Q: The target is a cyanobacterial putative restriction endonuclease domain-containing protein, with this sequence: MTITLAAPLNQIVLSPGSAMTVSGLTWQHYQLLLEELGDDRATRLTYSNGVLEIRMPSQLHEIINRLLSKIIFALAEELELESVDLGSTTWNREDLDQGIEPDSCFFIQNAHRVQGINPDIPSDLPPDLVVEVDIASASDRKLAIYQAPGVPELWVYGKGRVKILDLRGEQVTEAERSLAFPAIASEQLHAWIVLRERETDLMVVKTVRQFCKTLGQ

The starting binder is this nanobody, numbered sequentially: QVQLQESGGGLVQAGGSLRLSCAASGTILSEYITGWYRQAPGKEREFVATIYSSGYINYADSVKGRFTISRDNAKNTVYLQMNSLKPEDTAVYYCAVIKSLMRRRGEDYAYWGQGTQVTVSS

Co-folded model of the target and the binder:
């Protein structure tokens, strides 16, 4: 027996930290869902090859996502780089049947090509750095979606750890150092995340800045 | 202002060939993902082929092996060579310049040409 549920999208509620997967959707269905859901939501959508995931971030994942954004900003400032933070802006590739809303995305080395609050970003210019905080969703599907347009670097947080993934080759590899911030080791980034367990986000950011100042010595 | 002008459509018998051209002004095609889409009467517009600034190319499964996209950077023109045409290829073919992979809700994701009709008779 097959049961079909038909309900308005606003009647579907996801608990923090939960996700829903729907199969058999066309690209056109996905686009209609994006339009109906709008921009004023906490959920993140991922679409690939007929499969849509709708995910609601947990409170912890939002805390870590925002902390990583602040760390990235401090790193850019102290290391004399620019940073453009585009947050969870939707990324669509109709020709590859793929769409994704990252937890955060950034231009660092390419920030000069992306200016203003409504930037006209060239379609073959991917973010320099993407952050994914929900590890349960750091599946092969998401990795492929970021690799295809040429996103070079992904920071993935899960199970209390942050990893730096290098996406440039045919194989995804775990990197010891950030591409966007070559002076920063993955272990140092992890140490700052652990520090948040007992310090405020402001104190963690101050520690990041102090560390960067010691690199100039 | 971006303007895209398609040409090369027409009537052709099944098994025949056509070559579409799209000349662009107001943008540099080699800096964007560009390509071809098509829309048959009563159907949604569908993806046909794209070419990236790097030269990387994607095709819809329905046209792989029969269609070839190419770009002439000096002429700022993208082409679609269509071989072994079938009646189901009948559509208006649109040239597209993809504005951004990261777009806000409600924005059109591409600049579009006016279209050129391709009709494939049996």
């Amino acid at each position: 027996m097959t049961i079909t549920l038909a309900a308005p999208l606003n009647q579907i509620v996801l608990s923090p930290g939960s996700a829903m997967t729907v199969s058999g959707l066309t690209w056109q269905h996905y686009q209609l869902l994006l339009e109906e859901l709008g921009d004023d939501r906490a959920t993140r959508l991922t679409y690939s090859n007929g499969v849509l995931e709708i995910r609601m971030p947990s409170q912890l994942h939002e805390i870590i996502n925002r902390l990583l954004s602040k760390i990235i900003f401090a790193l850019a400032e102290e290391l004399e780089l620019e940073s453009v933070d585009l947050g969870s802006t939707t990324w669509n590739r109709e020709d590859l049947d793929q769409g994704i809303e990252p937890d955060s995305c950034f231009f660092i080395q390419n920030a000069h090509r992306v200016q203003g609050i409504n930037p006209d970003i060239p379609s073959d210019l991917p973010p320099d750095l993407v952050v994914e905080v929900d590890i349960a969703s750091a599946s092969d599907r998401k990795l492929a979606i970021y690799q295809a347009p040429g996103v070079p670097e992904l920071w993935v947080y899960g199970k209390g750890r942050v990893k730096i993934l290098d996406l440039r080759g045919e194989q995804v590899t775990e990197a010891e150092r950030s591409l966007a911030f070559p002076a920063i080791a993955s272990e140092q980034l992890h140490a700052w995340i652990v520090l948040r367990e007992r310090e405020t986000d402001l104190m963690v950011v101050k520690t990041v800045r102090q560390f960067c100042k010691t690199l100039g010595q | 202002q971006v303007q895209l002008q398609e040409s090369g459509g027409g009537l052709v018998q099944a098994g025949g060939s056509l070559r579409l051209s799209c000349a662009a002004s107001g943008t540099i095609l080699s800096e964007y993902i560009t390509g071809w889409y098509r829309q048959a009467p009563g159907k949604e517009r569908e993806f046909v082929a794209t070419i990236y600034s790097s030269g990387y190319i994607n095709y819809a499964d329905s046209v792989k092996g029969r269609f070839t996209i190419s770009r002439d950077n000096a002429k700022n023109t993208v082409y679609l060579q269509m071989n072994s045409l079938k009646p189901e290829d009948t559509a208006v073919y649109y040239c597209a310049v993809i504005k951004s992979l990261m777009r806000r809700r409600g924005e059109d994701y591409a600049y579009w040409g006016q279209g050129t009709q391709v009709t494939v008779s049996s």

A: Every structure and effect on binding described here comes from computation rather than experiment.

Q: The binder's I98, in CDR3, packs on target S123 and hydrogen-bonds to it through the backbone. With I98T, does the binder hold on any differently?

A: Yes, it is predicted to hold on better, so this variant becomes the incumbent. T98 keeps both contacts, while binder R103 gains a salt bridge to target D39. A smaller, polar side chain may suit the serine next to it.

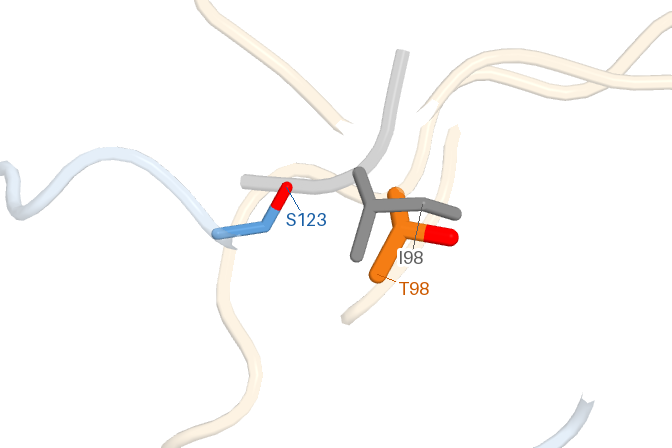
I98T beside target S123, with the old side chain gray, the new one orange and target residues blue. In every panel, a dashed line is a polar contact in that particular model; some don't hold up in repeat predictions, and the text doesn't count them.

Q: Binder Y52 in CDR2 hydrogen-bonds to target R93 and D95, while E31 in CDR1 and S100 in CDR3 only graze the loop around target S123. Is E31Y+Y52G+S100T likely to make it stickier?

A: No, it is predicted to be far less sticky, with no reliable pose. Losing the tyrosine's hydrogen bonds is a plausible cause, but the changes cannot be separated.

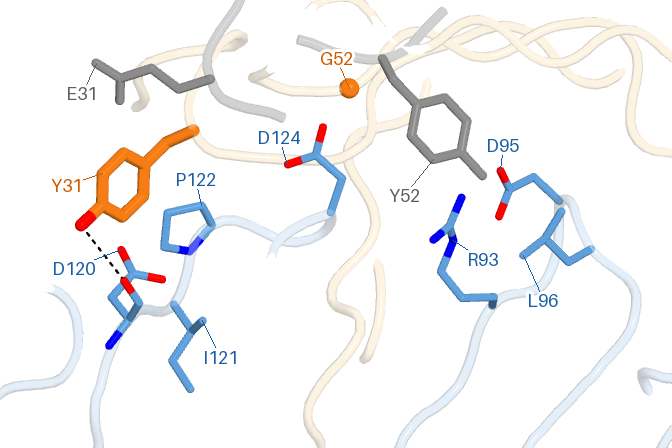
E31Y and Y52G, with target R93, D95, P122 and D124.

Q: Binder Y32 in CDR1 rests on target P122, and S100 makes little contact. R103 in CDR3 touches target L34 and T90 and forms salt bridges with E35 and D39. Does Y32F+S100R+R103Q weaken or strengthen the grip?

A: It strengthens the predicted grip and becomes the incumbent. The pose shifts: F32 brushes target S123, R100 pairs with target D120, and Q103's backbone bonds to target N92. The new charge pair may help offset the lost ones, though no single change can take the credit.

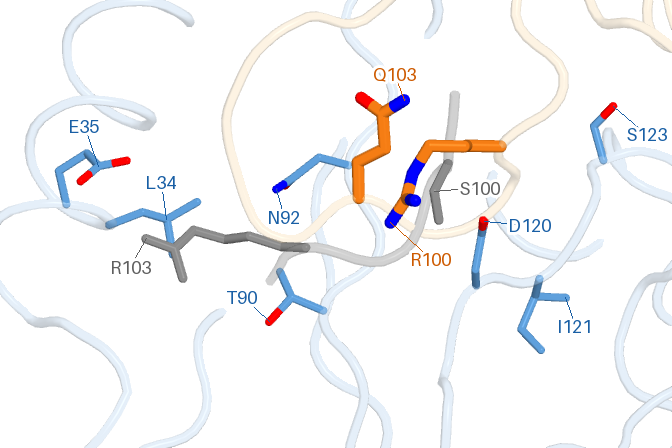
R103Q and S100R, with target E35, T90, N92 and D120.

Q: Binder M102 in CDR3 packs against target T89, W91, I121 and P127. What is the verdict on M102Y?

A: Very unfavourable; predicted binding drops sharply. The pose moves, and tyrosine keeps only the T89 contact. A flexible methionine probably fits this largely nonpolar patch where a rigid ring cannot.

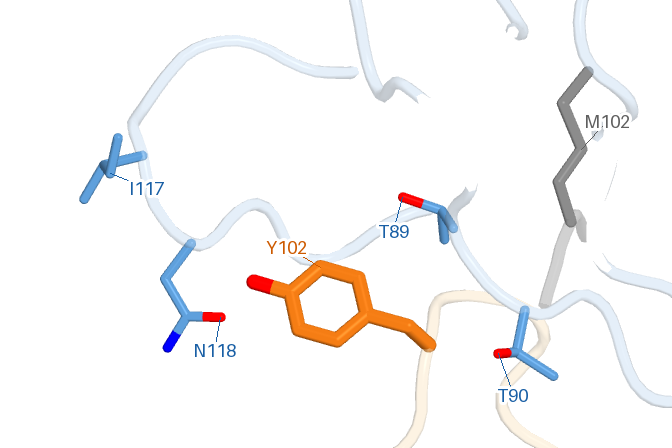
M102Y near target T89 and T90, with the old binder laid onto the new pose.

Q: Binder T50 in CDR2 hydrogen-bonds to target D95, R100 pairs with target D120, and Q103's backbone bonds to target N92. Does T50V+R100L+Q103R change the hold?

A: Yes, the modelled hold is much worse, and no dependable pose emerges. Valine lacks threonine's hydroxyl and leucine lacks arginine's charge, so either could leave an aspartate without its partner. The blame cannot be assigned.

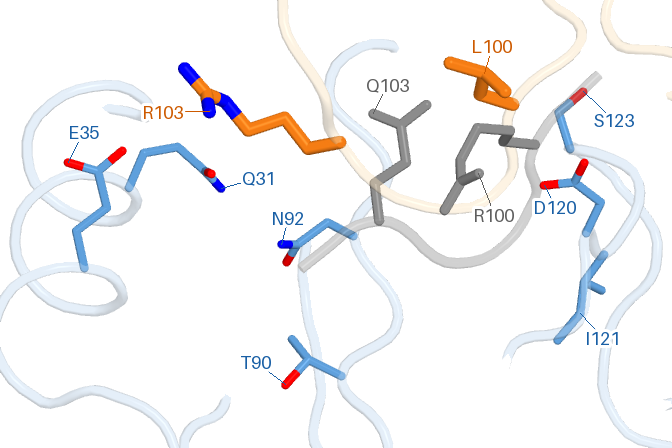
R100L and Q103R, with target T90, N92 and D120.

Q: Binder Y109 in CDR3 only skims target R93. Is Y109N likely to be stickier?

A: Yes, it is predicted to be stickier, and it is the new incumbent. N109 makes no lasting contact with the target, so the contacts do not explain the gain.

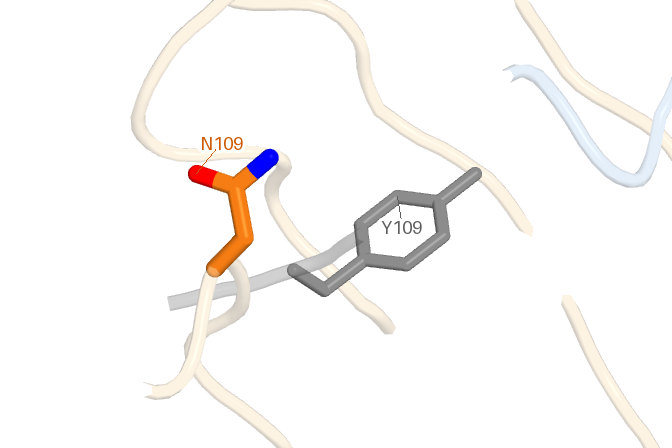
Y109N, with the old binder laid onto the new pose and no target residue near enough to draw.

Q: Binder Y56 in CDR2 lies against L96 and A148, both in target helices. Does Y56L weaken or strengthen the grip?

A: It greatly weakens the predicted grip, leaving no trustworthy pose. Leucine is hydrophobic too, so the ring's reach and flat shape may be what matters.

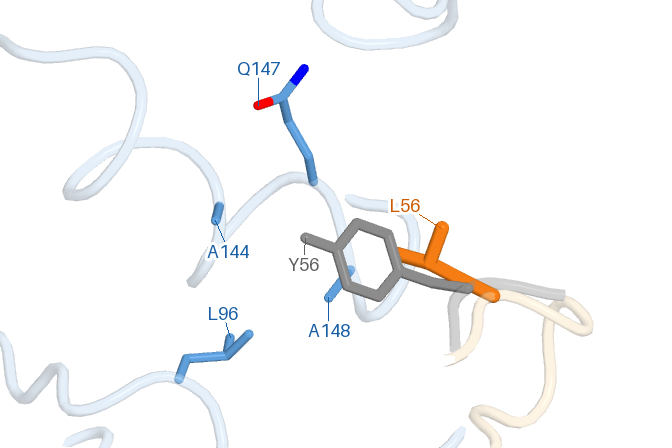
Y56L laid onto the earlier pose, with target L96 and A148.

Q: Binder I33 in CDR1 packs on target R93 and S123, with a backbone hydrogen bond to S123. What verdict does I33T get?

A: Strongly unfavourable; computed binding falls. T33 hardly reaches S123, and binder T98 loses a hydrogen bond to target R93. Isoleucine's nonpolar bulk probably supports this part of the interface.

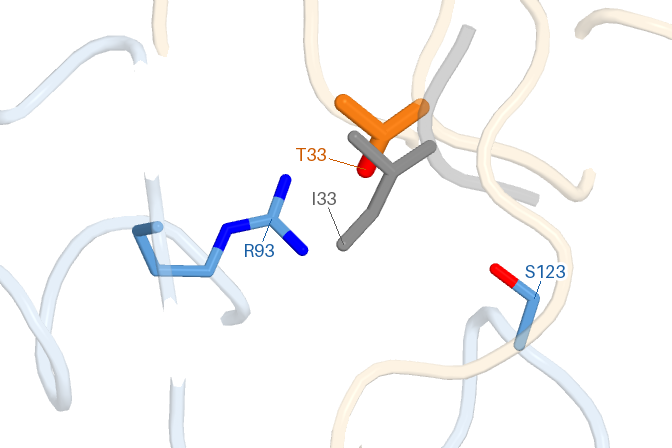
I33T with target R93 and S123.

Q: Binder F32 now sits against target P122. Does the binder hold on differently with F32W?

A: Not really; the predicted hold is about the same, and the incumbent stays. Tryptophan packs on the same proline, suggesting that a larger ring fits but adds little.

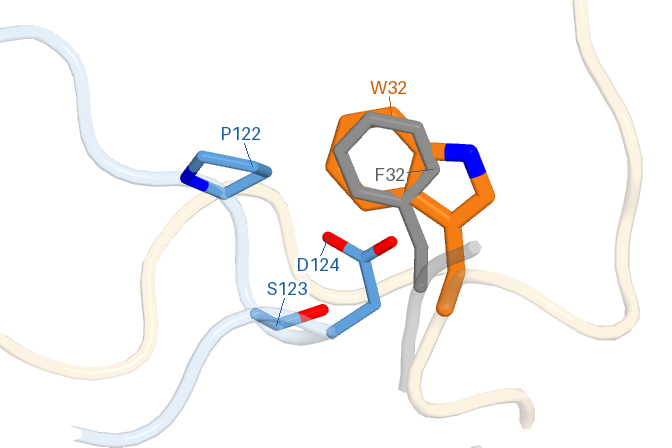
F32W with target P122, S123 and D124.

Q: Binder Y52 bonds to target R93 and D95, and Y56 packs on target L96 and A148. R105 in CDR3 forms a salt bridge with target D39. Is Y52F+Y56H+R105N likely to be stickier?

A: No, it is expected to be far less sticky, and its placement is uncertain. It removes a bonding hydroxyl, shrinks a packing ring and drops a charge, any of which could be responsible.

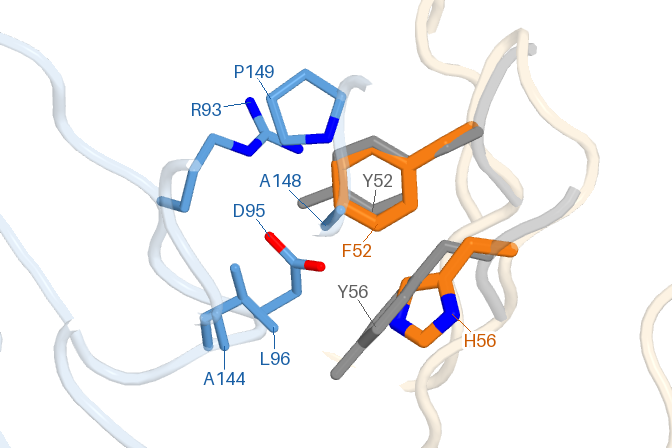
Y52F and Y56H laid onto the earlier pose, with target R93, D95, L96 and A148.

Q: Binder R104 in CDR3 hydrogen-bonds to the target backbone at N118 and P119. Does R104P weaken or strengthen the grip?

A: It weakens the modelled grip severely. Proline makes no steady contact, and binder Y52 loses its packing on target A148. Proline cannot donate hydrogen bonds and may also distort the loop.

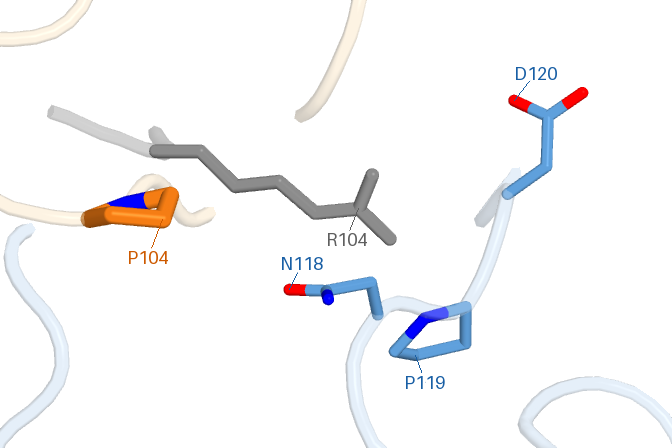
R104P with target N118, P119 and D120.

Q: Binder T50 both packs on and hydrogen-bonds to target D95. What is the verdict on T50Y?

A: Highly unfavourable; predicted binding goes down, with no credible pose. Tyrosine has a hydroxyl too, but carries it much farther out, and its ring probably crowds the site.

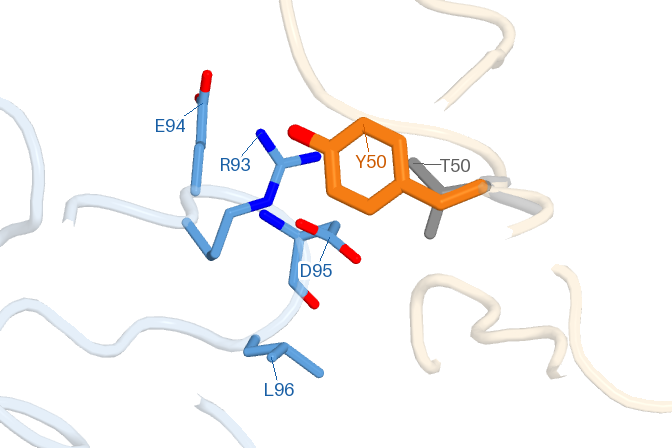
T50Y laid onto the earlier pose, with target R93, E94, D95 and L96.

Q: Binder S53 in CDR2 rests against target D124. Does S53F alter the hold?

A: Yes, it is predicted to hold on better and takes over as the incumbent. F53 keeps the D124 contact and also reaches target P149, while binder E31 and F32 engage target S123 in place of I33. Packing an aromatic ring on proline plausibly contributes.

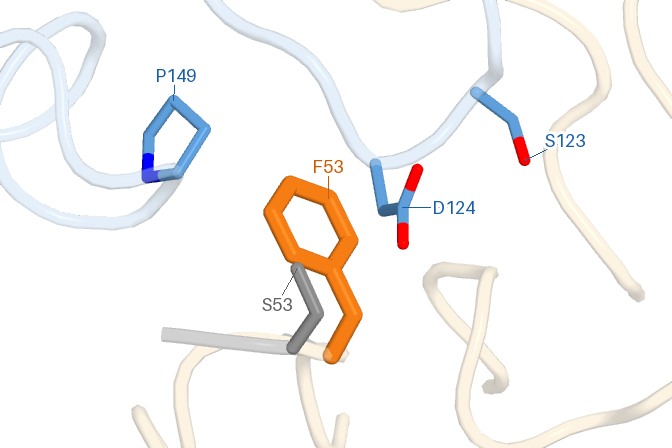
S53F with target S123, D124 and P149.

Q: Binder R104 now bonds to target N118 and the backbone of P119. Is R104Y likely to be stickier?

A: No, the prediction is much less sticky, without a convincing pose. Together with the proline result, this suggests that the target loop favours arginine's long, flexible reach and multiple hydrogen-bond donors.

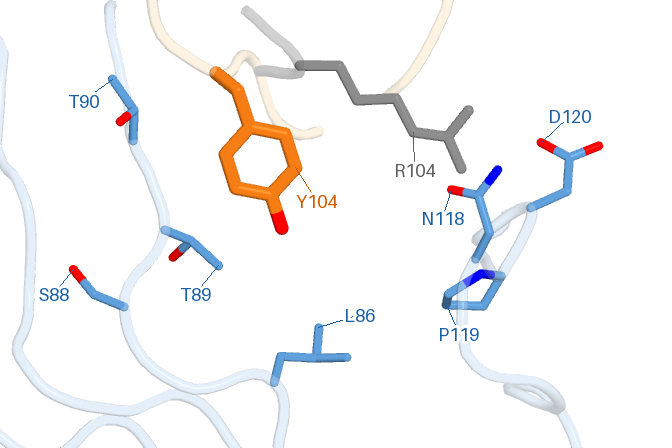
R104Y laid onto the earlier pose, with target N118, P119 and D120.

Q: Binder R100 forms a salt bridge with target D120. Does R100M weaken or strengthen the grip?

A: It weakens the predicted grip drastically, and no reliable pose remains. Methionine is long but uncharged, so the salt bridge probably matters here. Earlier designs did dock with serine, so a nonpolar side chain beside the aspartate may be part of the problem.

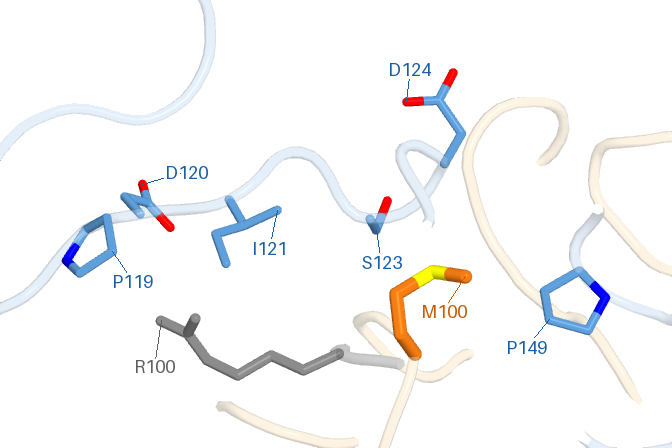
R100M laid onto the earlier pose, with target D120, I121 and S123.

Q: Which design is best overall?

A: The one carrying Y32F+S53F+I98T+S100R+R103Q+Y109N. It has a confidently modelled interface and is predicted to bind far better than the starting nanobody. Its sequence is: QVQLQESGGGLVQAGGSLRLSCAASGTILSEFITGWYRQAPGKEREFVATIYFSGYINYADSVKGRFTISRDNAKNTVYLQMNSLKPEDTAVYYCAVTKRLMQRRGEDNAYWGQGTQVTVSS

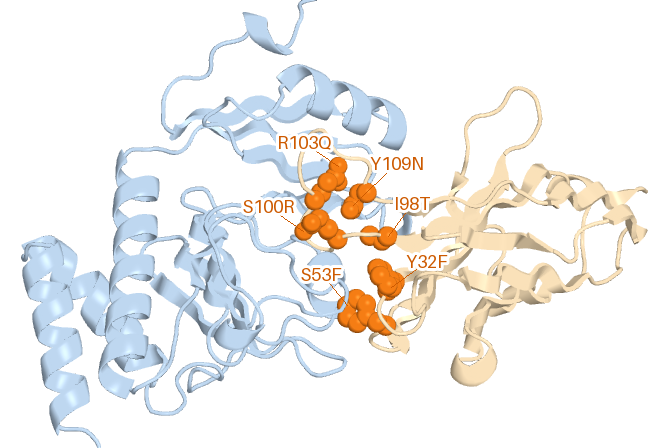
The final complex, with the target pale blue, the binder pale orange and side chains that differ from the start as orange spheres.

Q: What does this target want from a binder?

A: The predictions favour well-placed hydrogen-bond donors around target R93 and D95: small threonines at binder positions 50 and 98, and tyrosine at 52, though that was only changed alongside other residues. They favour arginine at binder 100 for target D120, and at 104 for target N118 and P119. Binder R105 pairs with target D39 and E101, but its contribution is not isolated.

For packing, they favour flexible M102 against target T89, W91 and P127, and I33 against target R93. Aromatic rings suit binder 53, by target P149, and binder 56, by target L96 and A148. Position 32 accepts phenylalanine or tryptophan, and 109 does better with asparagine than tyrosine.

The predictions argue against tyrosine at binder 50, 102 or 104, proline at 104, a nonpolar residue at 100, and smaller side chains at 33 or 56.